# A nanobody against the bacillithiol system redox-active protein YtxJ

The nanobody covers a patch of Flavobacteriales YtxJ formed by the end of a helix, the loop that follows it and a neighbouring strand. All structures and binding outcomes here are computed predictions, and none has been measured.

Target sequence: MENWRTLNTIEGIDAIIEASNHKPQIIFKHSTTCGISANAHHKLENDFSELEGKVDFYYLDLLANRPISNAVADKTGVLHQSPQIILLKNGEVAYTVTHLAINPTKIAEHL

Starting nanobody: QVQLVESGGGLVQPGRSLRLSCAASGYISSISLIAWYRQAPGKQRELVASILSDGTTGYADSVKGRFTISRDNGKNTVYLQMNSLKPEDTAVYYCNVGARKYWGQGTQVTVSS

Residues are numbered sequentially along each chain, without an antibody numbering scheme. On the target, the helix supplies Ala73 to Thr76, the loop Gly77 to Leu79, and the strand Glu92 to Thr96, with Ile17 at one side. Each variant is made from, and compared with, the best design so far, called the incumbent.

## Around the target loop and strand

Variant 1 combines G58E in CDR2 with G98I in CDR3. These glycines only graze target Leu79 and Thr76, respectively. The variant ranks far worse, and no reliable binding pose is predicted. Either new side chain could disturb the fit, and their effects cannot be separated.

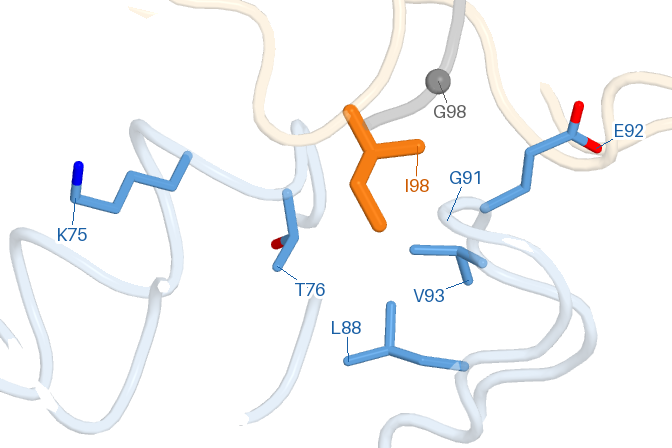
G98I near target Thr76, Gly91 and Glu92, with the old side chain gray, the new one orange and target residues blue. Each close-up shows one of several predicted models, with close polar atoms joined by dashes; some don't hold up in repeat predictions, and the text doesn't count them.

Variant 2 makes the replacement L33D in CDR1, where leucine packs against target Gly77, Val78 and Val93. It ranks far worse. The model finds no convincing pose, probably because a carboxylate is costly to bury against a nonpolar patch.

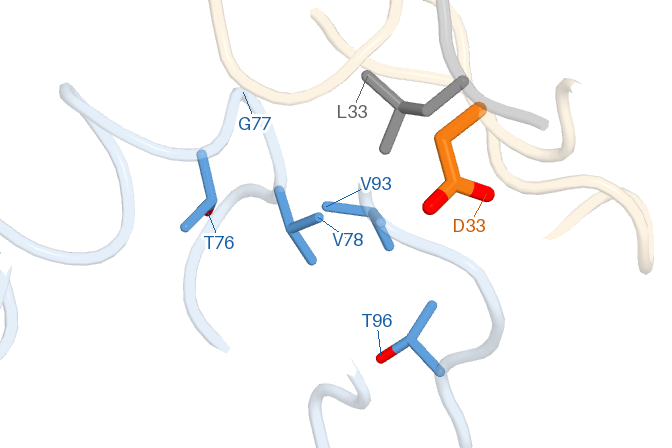
L33D beside target Gly77, Val78 and Val93.

In variant 3, L33M exchanges the same leucine for another hydrophobic residue. This too ranks far worse. Methionine reaches the same three target residues, while binder Arg100 loses its salt bridge to target Glu92 and lies against Lys75. The local contacts do not explain so large a drop, though a flexible, unbranched chain may fit less snugly.

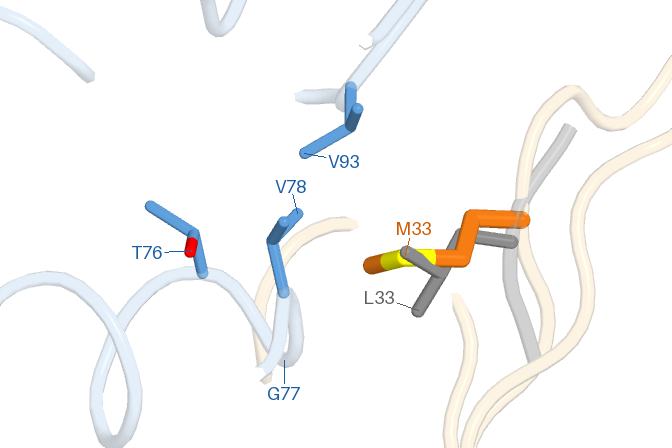
L33M with target Gly77, Val78 and Val93.

Variant 4 carries G58F alone, at the glycine that brushes target Leu79. The result is a far worse ranking, with no dependable pose. There may be too little room for a ring, or the binder backbone may favor glycine here.

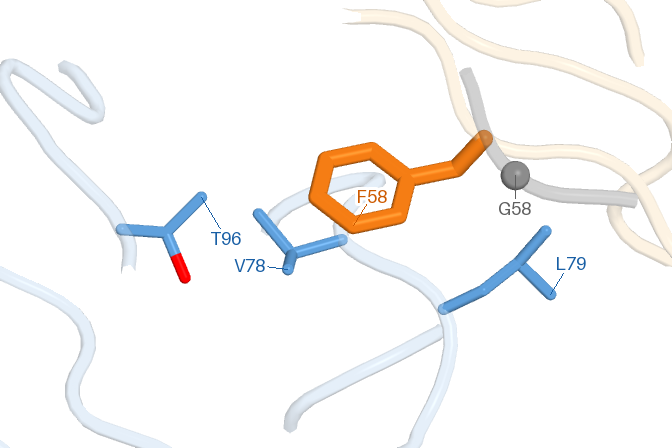
G58F near target Val78, Leu79 and Thr96.

Variant 5 pairs S30G with S50T. Binder Ser30 scarcely meets target Glu92, whereas Ser50 hydrogen bonds to the backbone of Gly77. The ranking is essentially unchanged, and the incumbent stays. Gly30 has no lasting contact and Thr50 keeps the hydrogen bond, as might be expected when the hydroxyl is preserved.

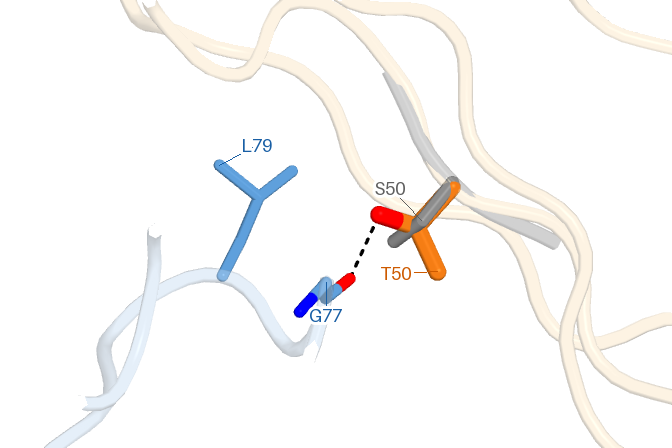
S50T beside target Gly77 and Leu79.

Variant 6 replaces that same Ser50 through S50H and adds Y59L, at a tyrosine that only skims target Leu79. It ranks better and becomes the incumbent. His50 packs on target Val78 and Leu79 and hydrogen bonds to the Leu79 backbone, while Leu59 remains peripheral. Binder Ala35 gains contact with target Gly77, and binder Leu47 with Val78. Closer coverage of the loop is a plausible reason, although neither replacement is tested alone.

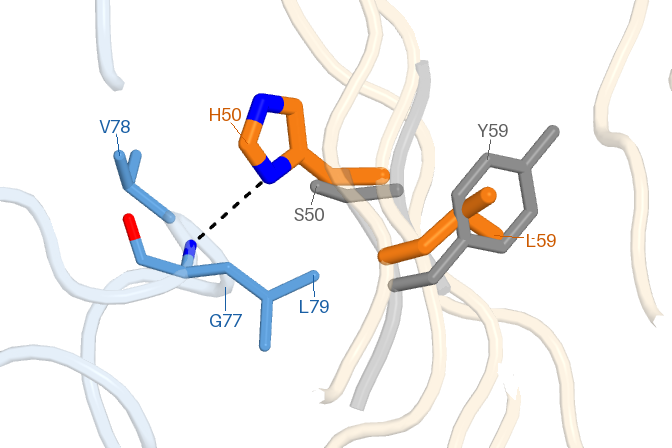
S50H and Y59L with target Gly77, Val78 and Leu79.

## The margins of the interface

Variant 7 combines the reversion L59Y with R100D. In the incumbent, Leu59 is barely in reach of target Leu79, and Arg100 no longer has a steady partner. The pair ranks worse. Tyr59 stays marginal and Asp100 finds no partner either, although binder Ser32 gains packing on target Ala94. These contacts leave the decline unexplained.

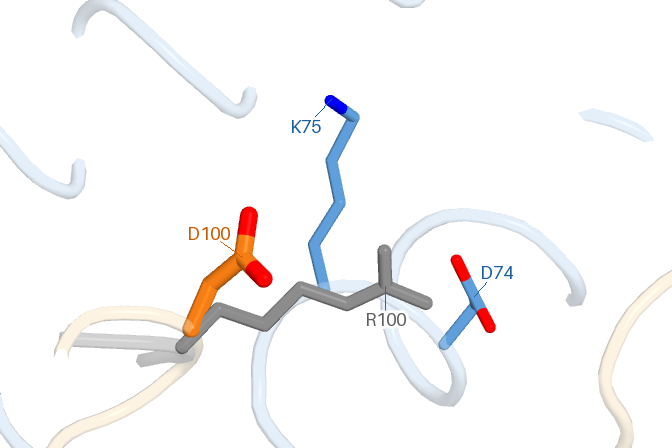
R100D near target Asp74 and Lys75.

Variant 8 introduces G58K and G98Y, at glycines now lightly touching target Leu79 and Thr76. It ranks worse. Lys58 packs on target Leu79 and Gln81, and Tyr98 on Gly91 and Glu92. Added contact evidently need not improve a prediction, but the cost cannot be assigned to either residue.

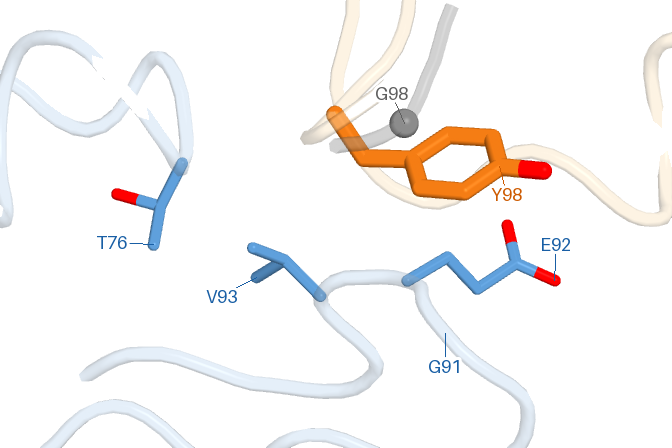
G98Y beside target Thr76, Gly91, Glu92 and Val93.

## CDR1 against Gly77 and Val93

Variant 9 makes L33A, shortening a leucine that in the incumbent spans target Gly77 and Val93. The design ranks worse. Alanine reaches only Val93, and probably leaves a gap between loop and strand.

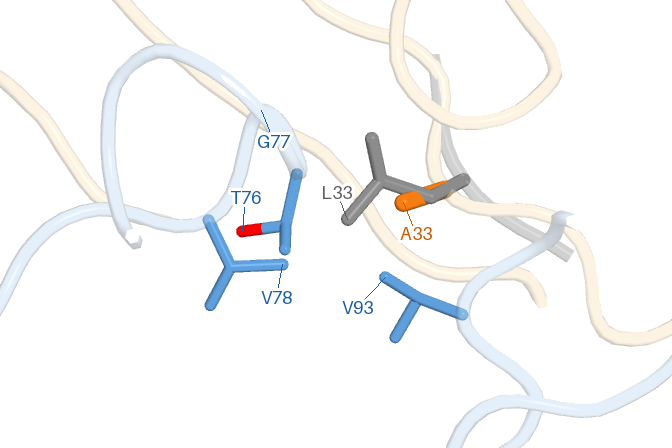
L33A with target Gly77, Val78 and Val93.

With L33Y, variant 10 puts an aromatic ring in that same space. It ranks far worse and yields no trustworthy pose. Together with the alanine result, this suggests a site with narrow limits on size.

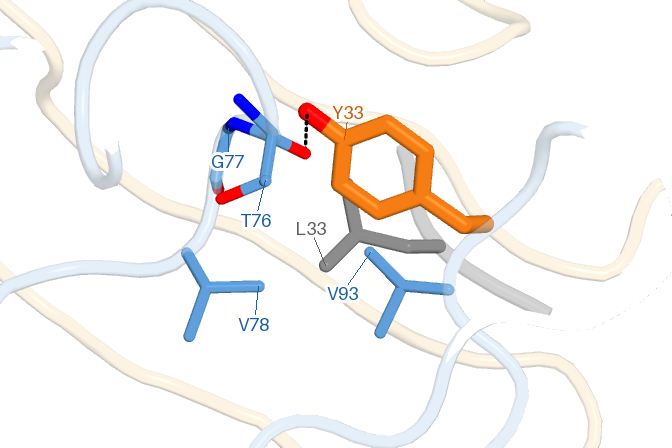
L33Y beside target Gly77, Val78 and Val93.

Variant 11 joins L33T to S32G, whose serine lightly touches target Glu92, Val93 and Ala94. The combination ranks far worse. Gly32 retains only a faint contact with Glu92, and Thr33 trades leucine's packing for a hydrogen bond to the Val93 backbone. That bond may be poor compensation, though glycine could also loosen CDR1.

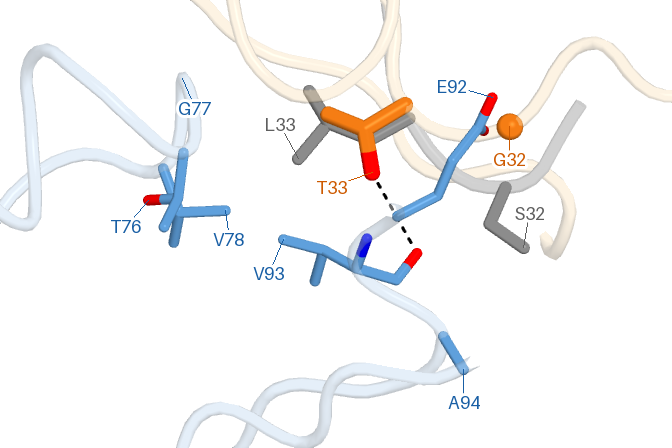
L33T and S32G with target Gly77, Glu92, Val93 and Ala94.

Variant 12 repeats L33D, now in the His50 background, removing the leucine that rests on target Gly77 and Val93. Again the ranking is far worse, with no reliable pose. The changes in CDR2 apparently do not offset a charge at this site.

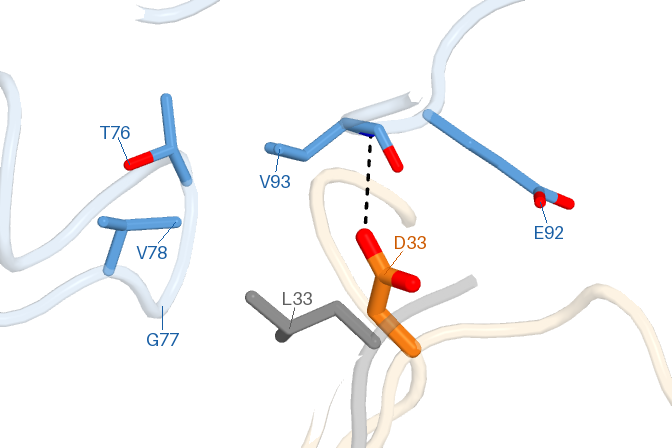
L33D near target Gly77, Val78, Glu92 and Val93.

Variant 13 couples A35N with L59Y. Binder Ala35 packs on target Gly77, and Leu59 grazes Leu79. This variant ranks worse. Asn35 keeps the packing and adds a hydrogen bond to the Gly77 backbone, while Tyr59 remains marginal. Elsewhere, binder Ser32 gains contact with target Ala94, and Arg100 with Lys75. Burying an amide may cost more than its bond returns, but the reversion, shared with variant 7, could also be responsible.

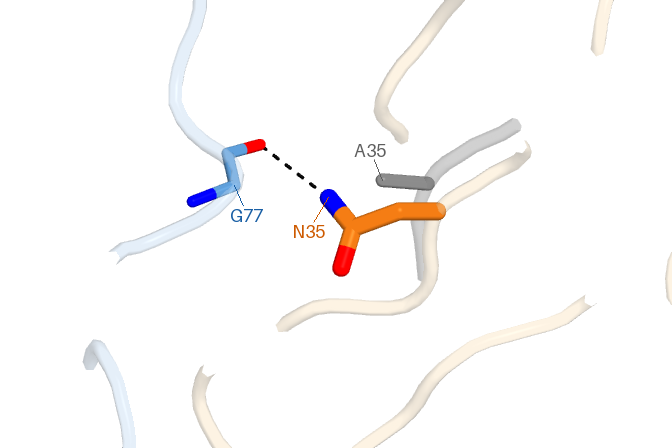
A35N beside target Gly77.

## CDR3 and CDR2 along the helix and loop

Variant 14 enlarges binder Ala99, which packs on target Ile17, through A99W. It ranks worse. Tryptophan loses Ile17 and merely brushes Lys75 and Gly91. Binder Ser32 gains a backbone hydrogen bond to target Glu92, but framework Tyr37 loses its bond to Gly77. The bulky ring probably cannot sit where the methyl group does.

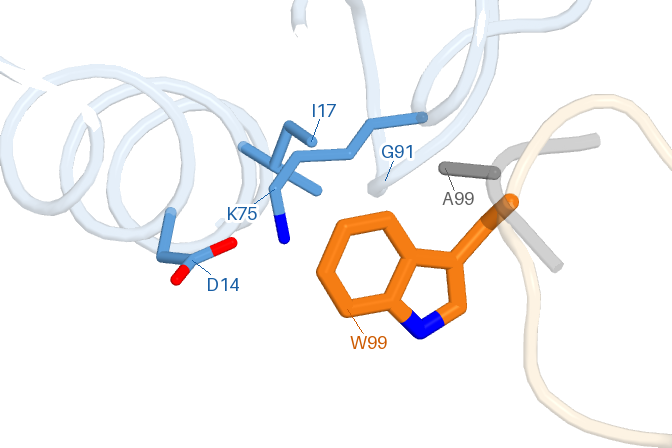
A99W among target Asp14, Ile17, Lys75 and Gly91.

Variant 15 carries H50M, removing the histidine that packs on target Val78 and Leu79 and bonds to the Leu79 backbone. A worse ranking follows. Methionine packs on Gly77, Val78 and Leu79 but makes no hydrogen bond. Binder Ala35 and Leu52 lose their contacts with target Gly77 and Thr96, while Arg100 gains one with Lys75. Histidine's combination of packing and polar bonding appears to suit this loop.

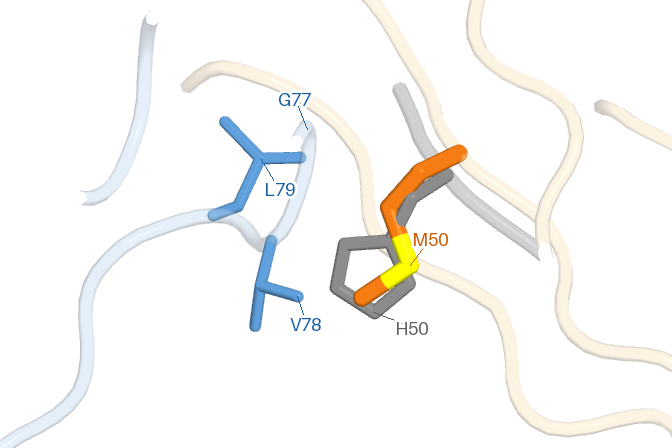
H50M with target Gly77, Val78 and Leu79.

In variant 16, R100Y replaces the binder arginine that lacks a steady contact. The design ranks better and takes over as incumbent. Tyr100 packs on target Asp74 and Lys75 and hydrogen bonds to Asp74. An uncharged side chain can plausibly lie along the lysine's hydrocarbon stem without the repulsion that arginine would meet.

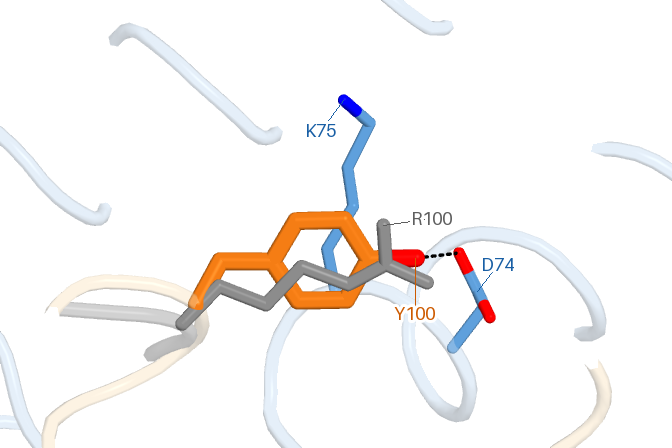
R100Y beside target Asp74 and Lys75.

Variant 17 adds G98R, at a glycine now just touching target Gly91 and Glu92. It ranks better, so this replacement is carried forward too. Arg98 hydrogen bonds to the backbone of target Asn90 and packs on Glu92, and binder Ser32 gains a backbone hydrogen bond to Glu92. A long, positive side chain seems to suit this acidic edge, although no salt bridge is modelled.

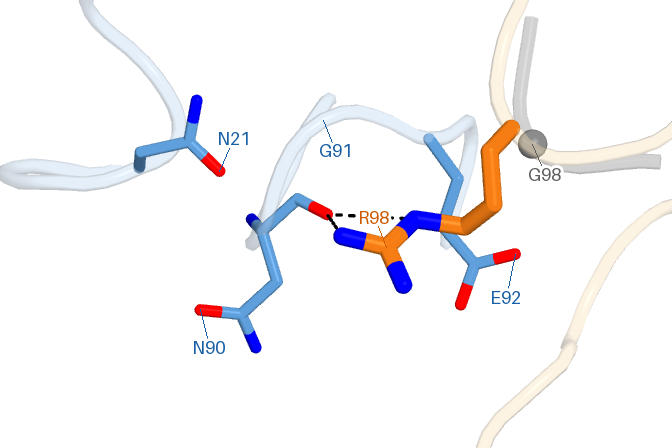
G98R with target Asn21, Asn90, Gly91 and Glu92.

Variant 18, Y100G, removes the tyrosine side chain that engages target Asp74 and Lys75. It ranks far worse. Glycine hardly reaches Lys75, so the likely causes are lost packing and a more flexible CDR3.

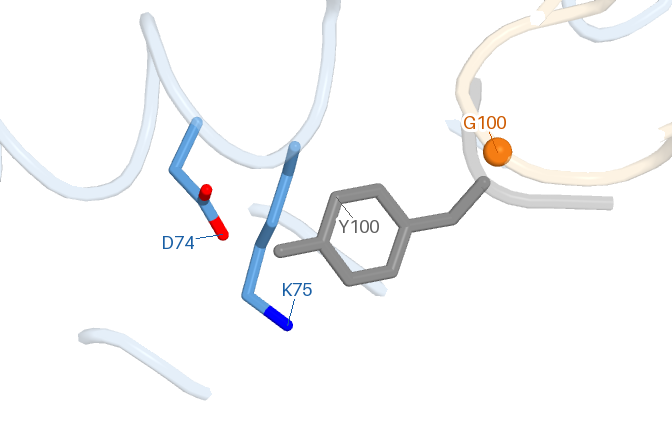
Y100G near target Asp74 and Lys75.

Variant 19 exchanges the same tyrosine through Y100L. It ranks about level with the incumbent, which is retained. Leucine packs on target Lys75 without bonding to Asp74, suggesting that uncharged bulk matters more here than the hydrogen bond.

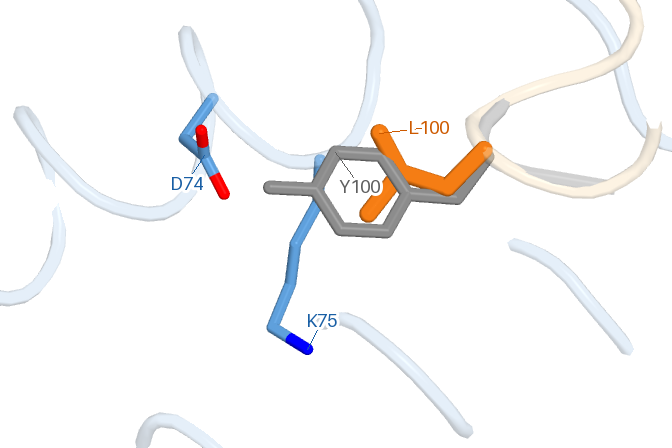
Y100L beside target Asp74 and Lys75.

## The complete interface

The best design is variant 17, which carries S50H, Y59L, G98R and R100Y. It ranks far better than the starting nanobody, and its interface is predicted with confidence.

Final nanobody: QVQLVESGGGLVQPGRSLRLSCAASGYISSISLIAWYRQAPGKQRELVAHILSDGTTGLADSVKGRFTISRDNGKNTVYLQMNSLKPEDTAVYYCNVRAYKYWGQGTQVTVSS

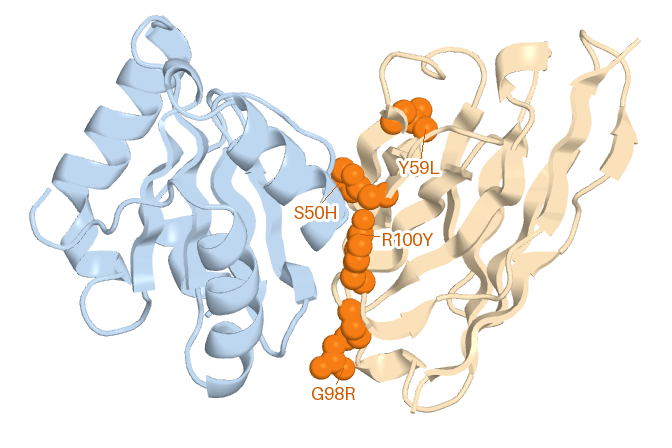
The whole final complex, with the target pale blue, the binder pale orange and side chains that differ from the start as orange spheres.

Against this target, the predictions favor a closely fitted centre with hydrogen bonds to exposed backbone. Binder position 33 is best served by leucine between target Gly77 and Val93, and position 50 by histidine, which both covers and bonds to the loop. In CDR3, the model prefers arginine at 98 near target Asn90 and Glu92, a small alanine at 99 against Ile17, and tyrosine or leucine at 100 along Lys75. Binder Ser32, Ala35, Tyr37, Leu47 and Leu52 complete the modelled interface, though none is tested alone.

The predictions argue against a charge or an altered shape at 33, a bulky ring at 58 or 99, and glycine at 100. Every variant that replaces Gly58 ranks lower, so glycine is the cautious choice there.